# Substitutions in a minibinder against a CHC2-type zinc finger protein

The target was a CHC2-type zinc finger protein from Rhodanobacteraceae.

Target sequence: MRGPSGIDVEVSAPVRCATPLDVVLCRLVGARPSANGWRADCPVGHSSRGSLSICERDDGAVMLHCFAGCSAADVVASAGLTLANLFPSRPRNDSPEDRRAARAAFRSAAWGAALGVLAMESTVIEIAAETIARGEPMTPDDMGRVHLATNRIRDAREVLHGR

Starting binder sequence: MKKSKRIPLASRGSDNSKLTFFAELTESGRLKYYLEMSNSSGSMIIKLKDEDEFFDLRYLIGVSLEELVKGFKKFIKLLQ

A model of the two together, with the target as the first chain:
Amino acid sequence: MRGPSGIDVEVSAPVRCATPLDVVLCRLVGARPSANGWRADCPVGHSSRGSLSICERDDGAVMLHCFAGCSAADVVASAGLTLANLFPSRPRNDSPEDRRAARAAFRSAAWGAALGVLAMESTVIEIAAETIARGEPMTPDDMGRVHLATNRIRDAREVLHGR
Amino acid sequence: MKKSKRIPLASRGSDNSKLTFFAELTESGRLKYYLEMSNSSGSMIIKLKDEDEFFDLRYLIGVSLEELVKGFKKFIKLLQ
Repeated sequence: MRGPSGIDVEVSAPVRCATPLDVVLCRLVGARPSANGWRADCPVGHSSRGSLSICERDDGAVMLHCFAGCSAADVVASAGLTLANLFPSRPRNDSPEDRRAARAAFRSAAWGAALGVLAMESTVIEIAAETIARGEPMTPDDMGRVHLATNRIRDAREVLHGR
Repeated sequence: MKKSKRIPLASRGSDNSKLTFFAELTESGRLKYYLEMSNSSGSMIIKLKDEDEFFDLRYLIGVSLEELVKGFKKFIKLLQ
């Protein structure tokens, strides 16, 4: 805030290098100090006042906890924040090649997981088909398991198609 | 109703102050991603929107792409 420019006069200035805690507290109503951090009204909007706990970790990241049971994702979104706002900035130091390789590895891992599900659930279907082929009765529990297997197979297939 | 395993991919910090990325394979075969932040008083878990958010945010806690890939490969091996 020491520049000769008028940045600090008009809008919140990037010049001040606001900490994640400063950013979070600015988005909350009724923020006040407490023994181990801050308390504020939960931005989700339930009637309990002062139900949100805010604390700063040693690394500068911010933790939020709503005593009314709201999920952290809902609290963050309702405050108009992104998950990145909870962390100190860090420079990106990865190359496009490294990012491409990592994304390929993640895709391969996701496909591996989906293929594992297909392998397991197709075994269930195979056993059921063999039971039917032998003329043996299918119990309601057996039919329920088959239904579950087909649902899991369908979902895993969607992962392999990329959706 | 916890029907799936959450497996840590990468973490930073100590037992009393930890940041951990988790992956979870649901019963339906989908991967879900979470960030857990903890201190001596408790923990906070955030479900990440998708793998792109997970991939883009690992740098904020200082996890290299190589480390994250290694953790993911370990996760997949444990599913087998």

All structures and outcomes below were predicted computationally and, however plausible, have not been checked by experiment.

## Variant 1

The starting binder, our first template, received L to Q at position 25, M to K at 37 and L to Y at 68. On the target, L25 had touched A113, M37 had covered M63 and F87, and L68 had met F106.

The variant ranked far worse and could not be placed reliably. Pushing a charge against methionine and phenylalanine was a plausible cause, though all three substitutions added polarity at hydrophobic contacts.

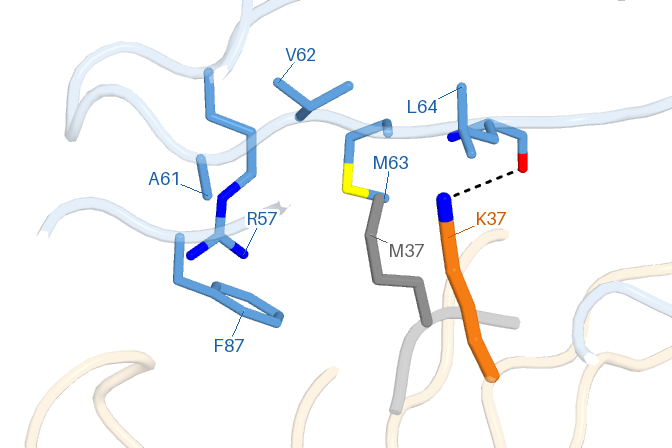
M to K at position 37, with the old side chain gray, the new one orange, and target residues including R57, M63 and F87 blue. Here and below, any dashes link polar atoms that lie close in one sampled model; the text counts only contacts that most of the models share.

## Variant 2

Next came E to D at position 27, F to Y at 54 and D to W at 56. Binder E27 and D56 had formed salt bridges with target R152 and R92, respectively, while F54 lay against target F106.

This combination ranked far worse, with no dependable binding geometry. Shortening one acid and replacing another with a bulky indole may have spoiled the fit to an arginine-rich surface.

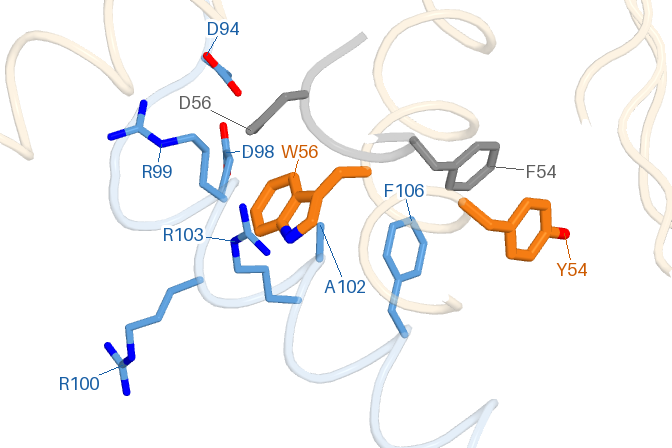
D to W at position 56 and F to Y at 54, overlaid on the template's pose near target R99, R103 and F106.

## Variant 3

The binder's first helix took E to Q at position 53 and L to M at 57. E53 had grazed target L83, and L57 had rested on target L83 and A84.

The ranking hardly moved, so the template stayed. Q53 still grazed target L83, and M57 met target L83 and F87, although binder I46 and Y59 lost contact with target A72 and R90, respectively. Similar side-chain sizes probably made the exchanges tolerable.

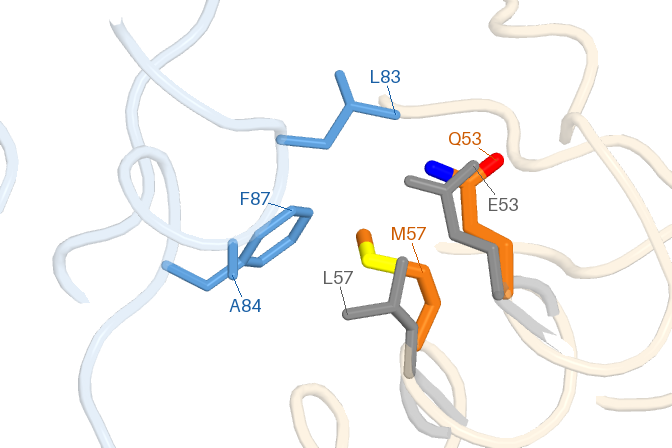
L to M at position 57 and E to Q at 53, beside target L83, A84 and F87.

## Variant 4

This variant combined L to E at position 60, F to Y at 72 and I to N at 76. L60 had contacted target A84 and F87, with a backbone hydrogen bond to R90. F72 and I76 had shared target A109, and F72 also reached F106.

It ranked far worse, and no convincing complex emerged. Polar groups on the hydrophobic faces of both binder helices were probably costly to bury.

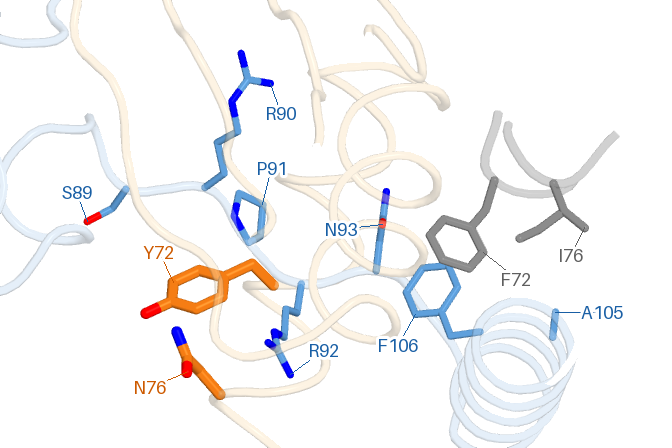
F to Y at position 72 and I to N at 76, overlaid on the template's pose with target residues including R92, A105 and F106.

## Variant 5

Two leucines changed: L to E at position 25, which had touched target A113, and L to F at 60, which had sat against target A84 and F87.

The pair ranked far worse and left the binder's placement uncertain. The ring may have crowded a space suited to leucine, or the new charge may have destabilized the binder's second strand.

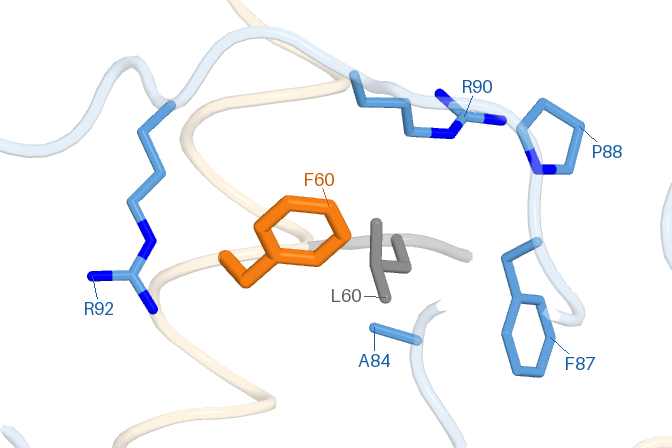
L to F at position 60, overlaid on the template's pose near target A84, F87 and R90.

## Variant 6

The substitutions were K to P at position 18 and R to N at 58. K18, in a loop, had only brushed target R57, whereas R58, in the first helix, had formed a salt bridge with target D94.

This variant ranked better and became the template. The binder shifted, with P18 making a backbone hydrogen bond to target R57 and N58 finding no lasting partner. Binder M37 reached target R57, and Y59 hydrogen-bonded to target R92 and D94. In exchange, binder L19, L25 and E27 gave up interactions with target F87, A113 and R152, respectively. Proline may have steadied the loop, and shedding positive charge may have suited the target's arginines, but the substitutions were not tested separately.

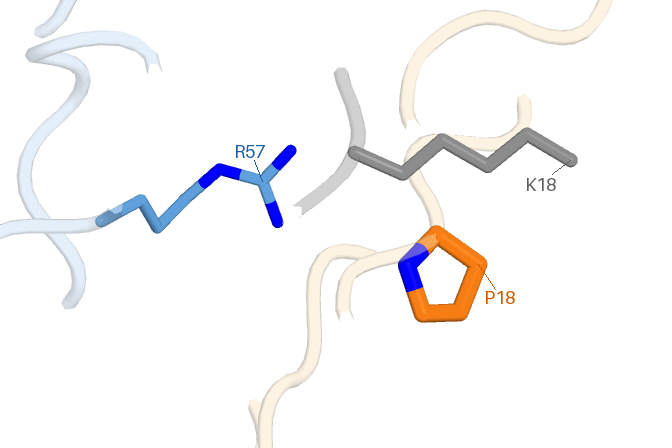
K to P at position 18, beside target R57.

## Variant 7

G to N at position 42 was paired with E to I at 53. G42, in the fourth strand, had skimmed target M63, and E53 now leaned on target L83.

The result ranked far worse, without a trustworthy pose. Position 42 may have had little room for a side chain, and β-branched isoleucine could also have strained the first helix.

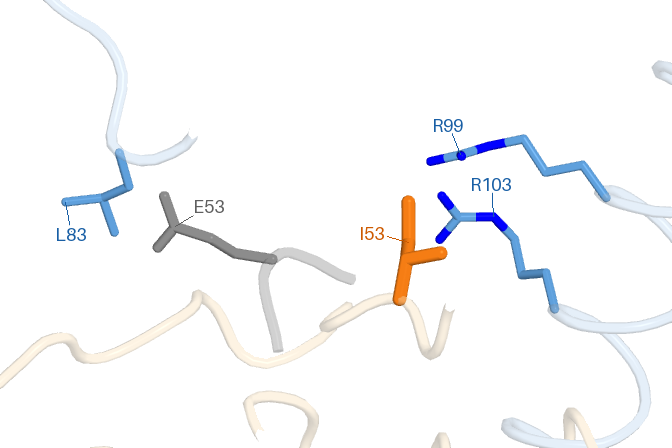
E to I at position 53, overlaid on the template's pose near target L83, R99 and R103.

## Variant 8

Here the changes were P to E at position 18, S to Y at 28 and E to M at 53. P18 and S28 had made backbone hydrogen bonds to target R57 and N151, respectively, and E53 had contacted target L83.

Together they ranked far worse. E18 kept its backbone bond, but Y28 only brushed target L148 and N151, and M53 scarcely reached target L83. Binder S17 traded its bond to target R57 for one to D58, while binder S14 and L19 gained contacts. Losing proline's rigidity or serine's compact fit may have outweighed those gains.

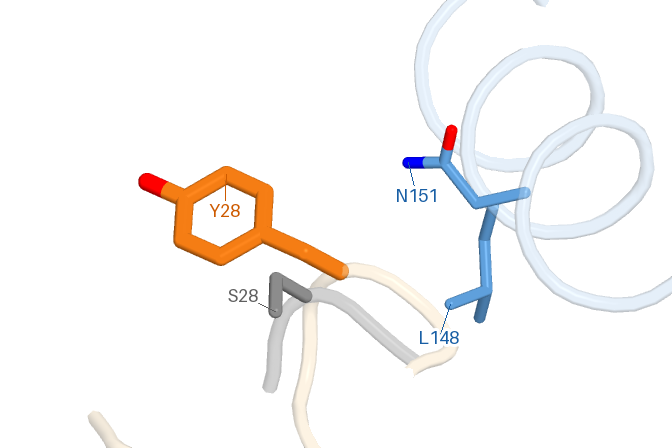
S to Y at position 28, beside target L148 and N151.

## Variant 9

This variant carried S to D at position 17, S to K at 41 and Y to E at 59. S17 had made a backbone hydrogen bond to target R57, S41 had grazed target N36 and C55, and Y59 had engaged target R92, D94 and R99.

It ranked better, and all three substitutions entered the template. D17 kept the backbone bond and added a salt bridge to target R57, despite lying near the like-charged target D58. K41 settled against target C55, and E59 formed a salt bridge with target R99. Binder Y33 and M44 also picked up target F106 and L86, respectively. Better charge complementarity was a likely contributor, though no single substitution could be credited.

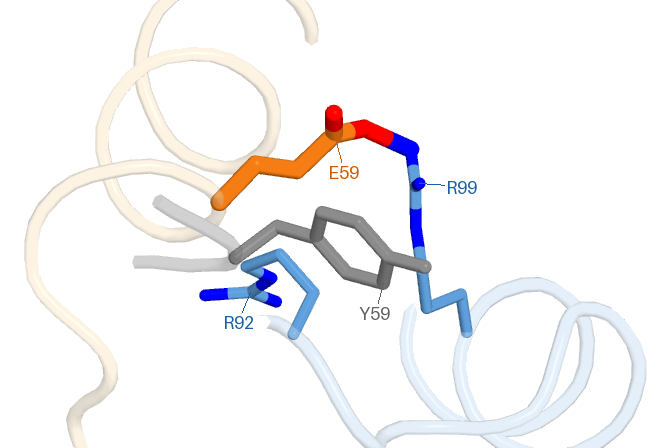
Y to E at position 59 near target R92 and R99, with the earlier binder overlaid on the variant's pose.

## Variant 10

L to Y at position 19 came with I to A at 61 and F to Y at 72. On the target, L19 had touched R57, I61 had touched F87, and F72 had spanned F106 and A109.

The variant ranked worse. Y19 added target F87 and a hydrogen bond to target D59, and Y72 kept the same neighbors. However, A61 hardly reached target F87, binder M37 lost that ring, and binder D17 lost its salt bridge. Thinner packing there, or the added hydroxyl at 72, could have been responsible.

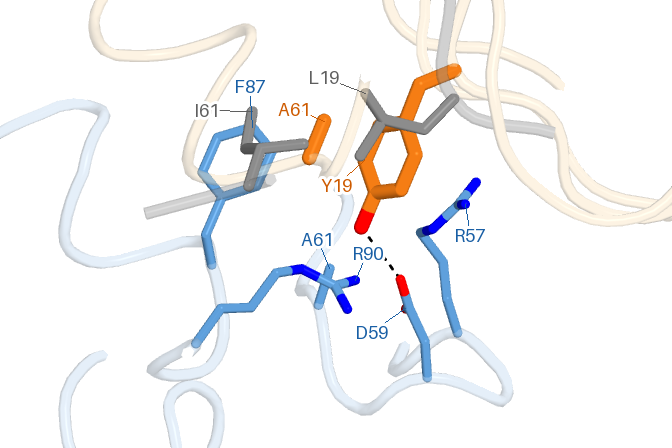
L to Y at position 19 and I to A at 61, near target R57, D59, F87 and R90.

## Variant 11

S to N at position 28 accompanied I to A at 61. S28 had by now formed a hydrogen bond with target D155, and I61 lay against target F87.

This pair ranked far worse and gave no reliable complex. Alanine at 61 had appeared in the milder decline of variant 10, so asparagine may have added a penalty, or Y19 may previously have compensated near target F87.

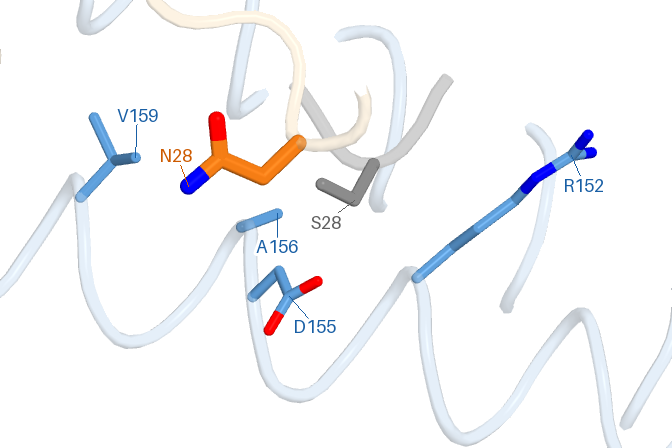
S to N at position 28, overlaid on the template's pose near target R152, D155, A156 and V159.

## Variant 12

The template received D to Y at position 17 and E to D at 67. D17 had held target R57 through a backbone hydrogen bond and a salt bridge, while E67 had no persistent target partner.

The variant ranked about the same and was not adopted. Y17 retained the backbone bond, and binder S38 regained its own to target R57. The salt bridge therefore seemed dispensable, perhaps because removing the acid also relieved repulsion from target D58.

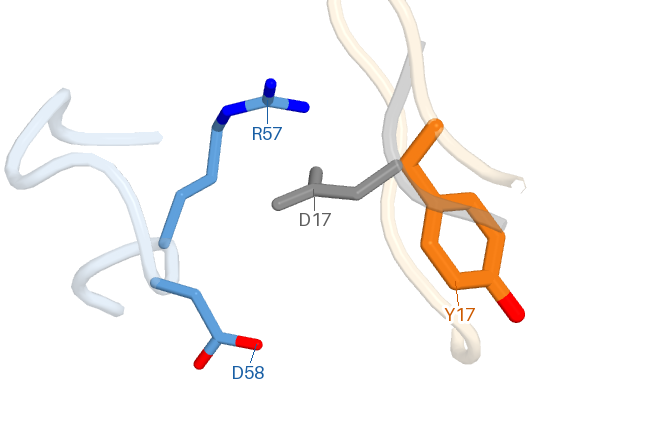
D to Y at position 17, beside target R57 and D58.

## Variant 13

L to Y at position 19 returned, now with I to L at 76. The old residues had contacted target R57 and A109, respectively.

With the ranking essentially level, the template was retained. Y19 hydrogen-bonded to target R57 and D59 and reached F87, while L76 stayed on target A109. The gains may have been offset by losing binder D17's salt bridge and M44's contact with target L86.

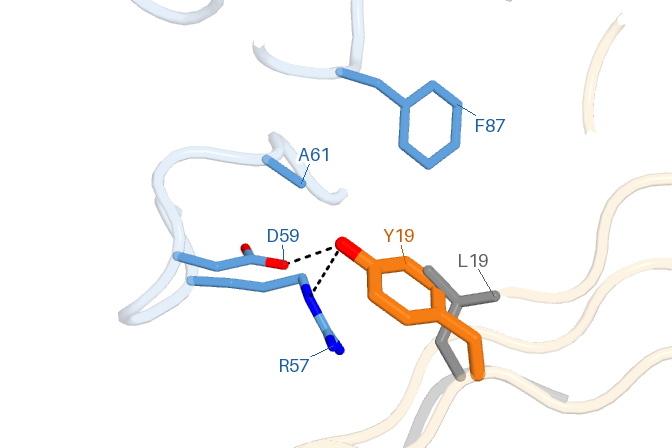
L to Y at position 19, among target R57, D59, A61 and F87.

## Variant 14

The substitutions were D to R at position 17, E to R at 53 and F to I at 55. D17 had paired with target R57, E53 had touched target L83, and F55 had nestled among target A102, R103 and F106.

This set ranked far worse, with no well-defined pose. The charge reversals probably opposed the target's arginines, and isoleucine may have underfilled the space left by the ring.

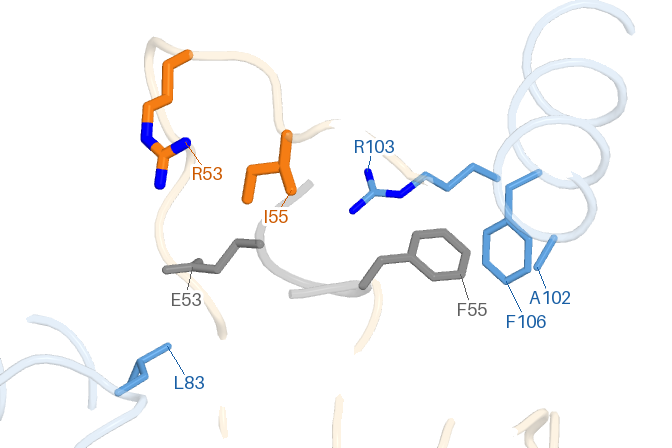
F to I at position 55 and E to R at 53, overlaid on the template's pose near target L83, A102, R103 and F106.

## Variant 15

The second helix took F to Y at position 72 and I to L at 76. Both old residues had touched target A109, and F72 had also met target F106.

The combination ranked worse. Y72 kept target F106 but moved from A109 to A110, and L76 moved to target A113. Binder R30 lost its salt bridge to target E158, and binder Y33 left target F106. Since leucine at 76 had been tolerated in variant 13, the tyrosine hydroxyl was the likelier problem, consistent with variant 10.

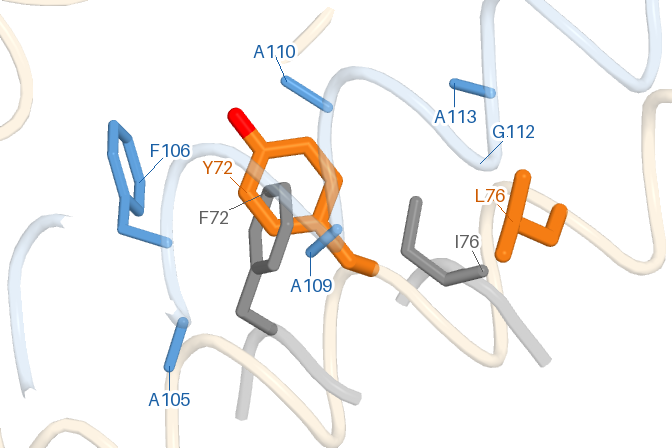
F to Y at position 72 and I to L at 76, near target F106, A109, A110 and A113.

## Variant 16

M to W at position 37 was combined with G to F at 42 and F to M at 54. M37 had contacted target R57, M63 and F87, G42 had skimmed target C55 and M63, and F54 had rested on target F106.

It ranked far worse, and its position on the target was unresolved. Two large rings probably crowded the target's strands, although losing the aromatic contact at 54 could also have mattered.

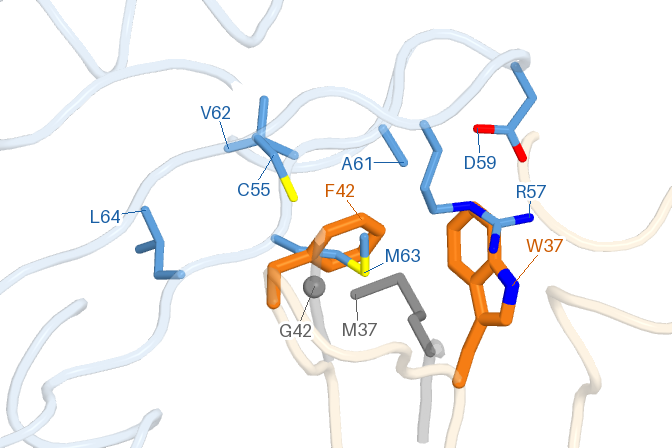
M to W at position 37 and G to F at 42, overlaid on the template's pose near target C55, R57 and M63.

## The best design and what the predictions favored

Variant 9 was the best design, ranking far better than the start, with a confidently predicted interface. It carried S to D at position 17, K to P at 18, S to K at 41, R to N at 58 and Y to E at 59.

Final binder sequence: MKKSKRIPLASRGSDNDPLTFFAELTESGRLKYYLEMSNSKGSMIIKLKDEDEFFDLNELIGVSLEELVKGFKKFIKLLQ

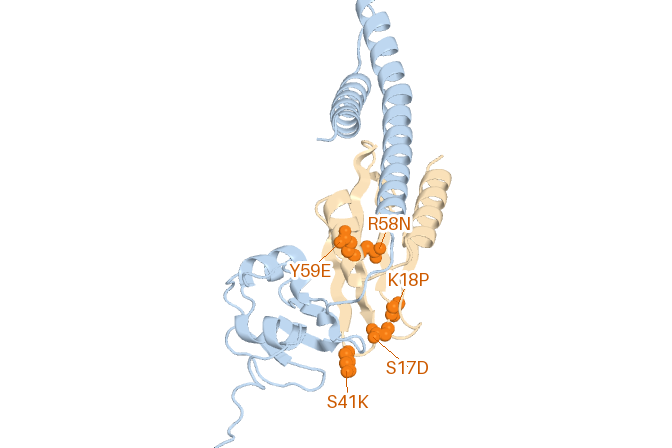
The final complex, with the target pale blue, the binder pale orange and side chains that differ from the start as orange spheres.

The predictions favored hydrophobic coverage of two target patches. Binder L35, M37, M44, I46, L57, L60 and I61 covered the region around target M63, L83 and F87, while binder Y33, F54, F55, V69, F72 and I76 lined the target helix bearing F106 and A109. Methionine at binder position 57 was tolerated, as was leucine at 76 when F72 remained.

Around these patches, the favored binder offered acids to target arginines: E59 to R99, D52 and D56 to R103, E27 to R152 and, less critically, D17 to R57. Its loops held target R57 through backbone hydrogen bonds at 17 and 18, and target D155 through the small, polar S28.

Because substitutions always came in groups, the lessons for individual positions remained inferences. On the binder, the predictions favored keeping phenylalanine at 72 and a substantial hydrophobic side chain at 61, and avoiding charges or large rings at 37 and 60, added bulk at 28 and 42, and positive charge at 17 and 53.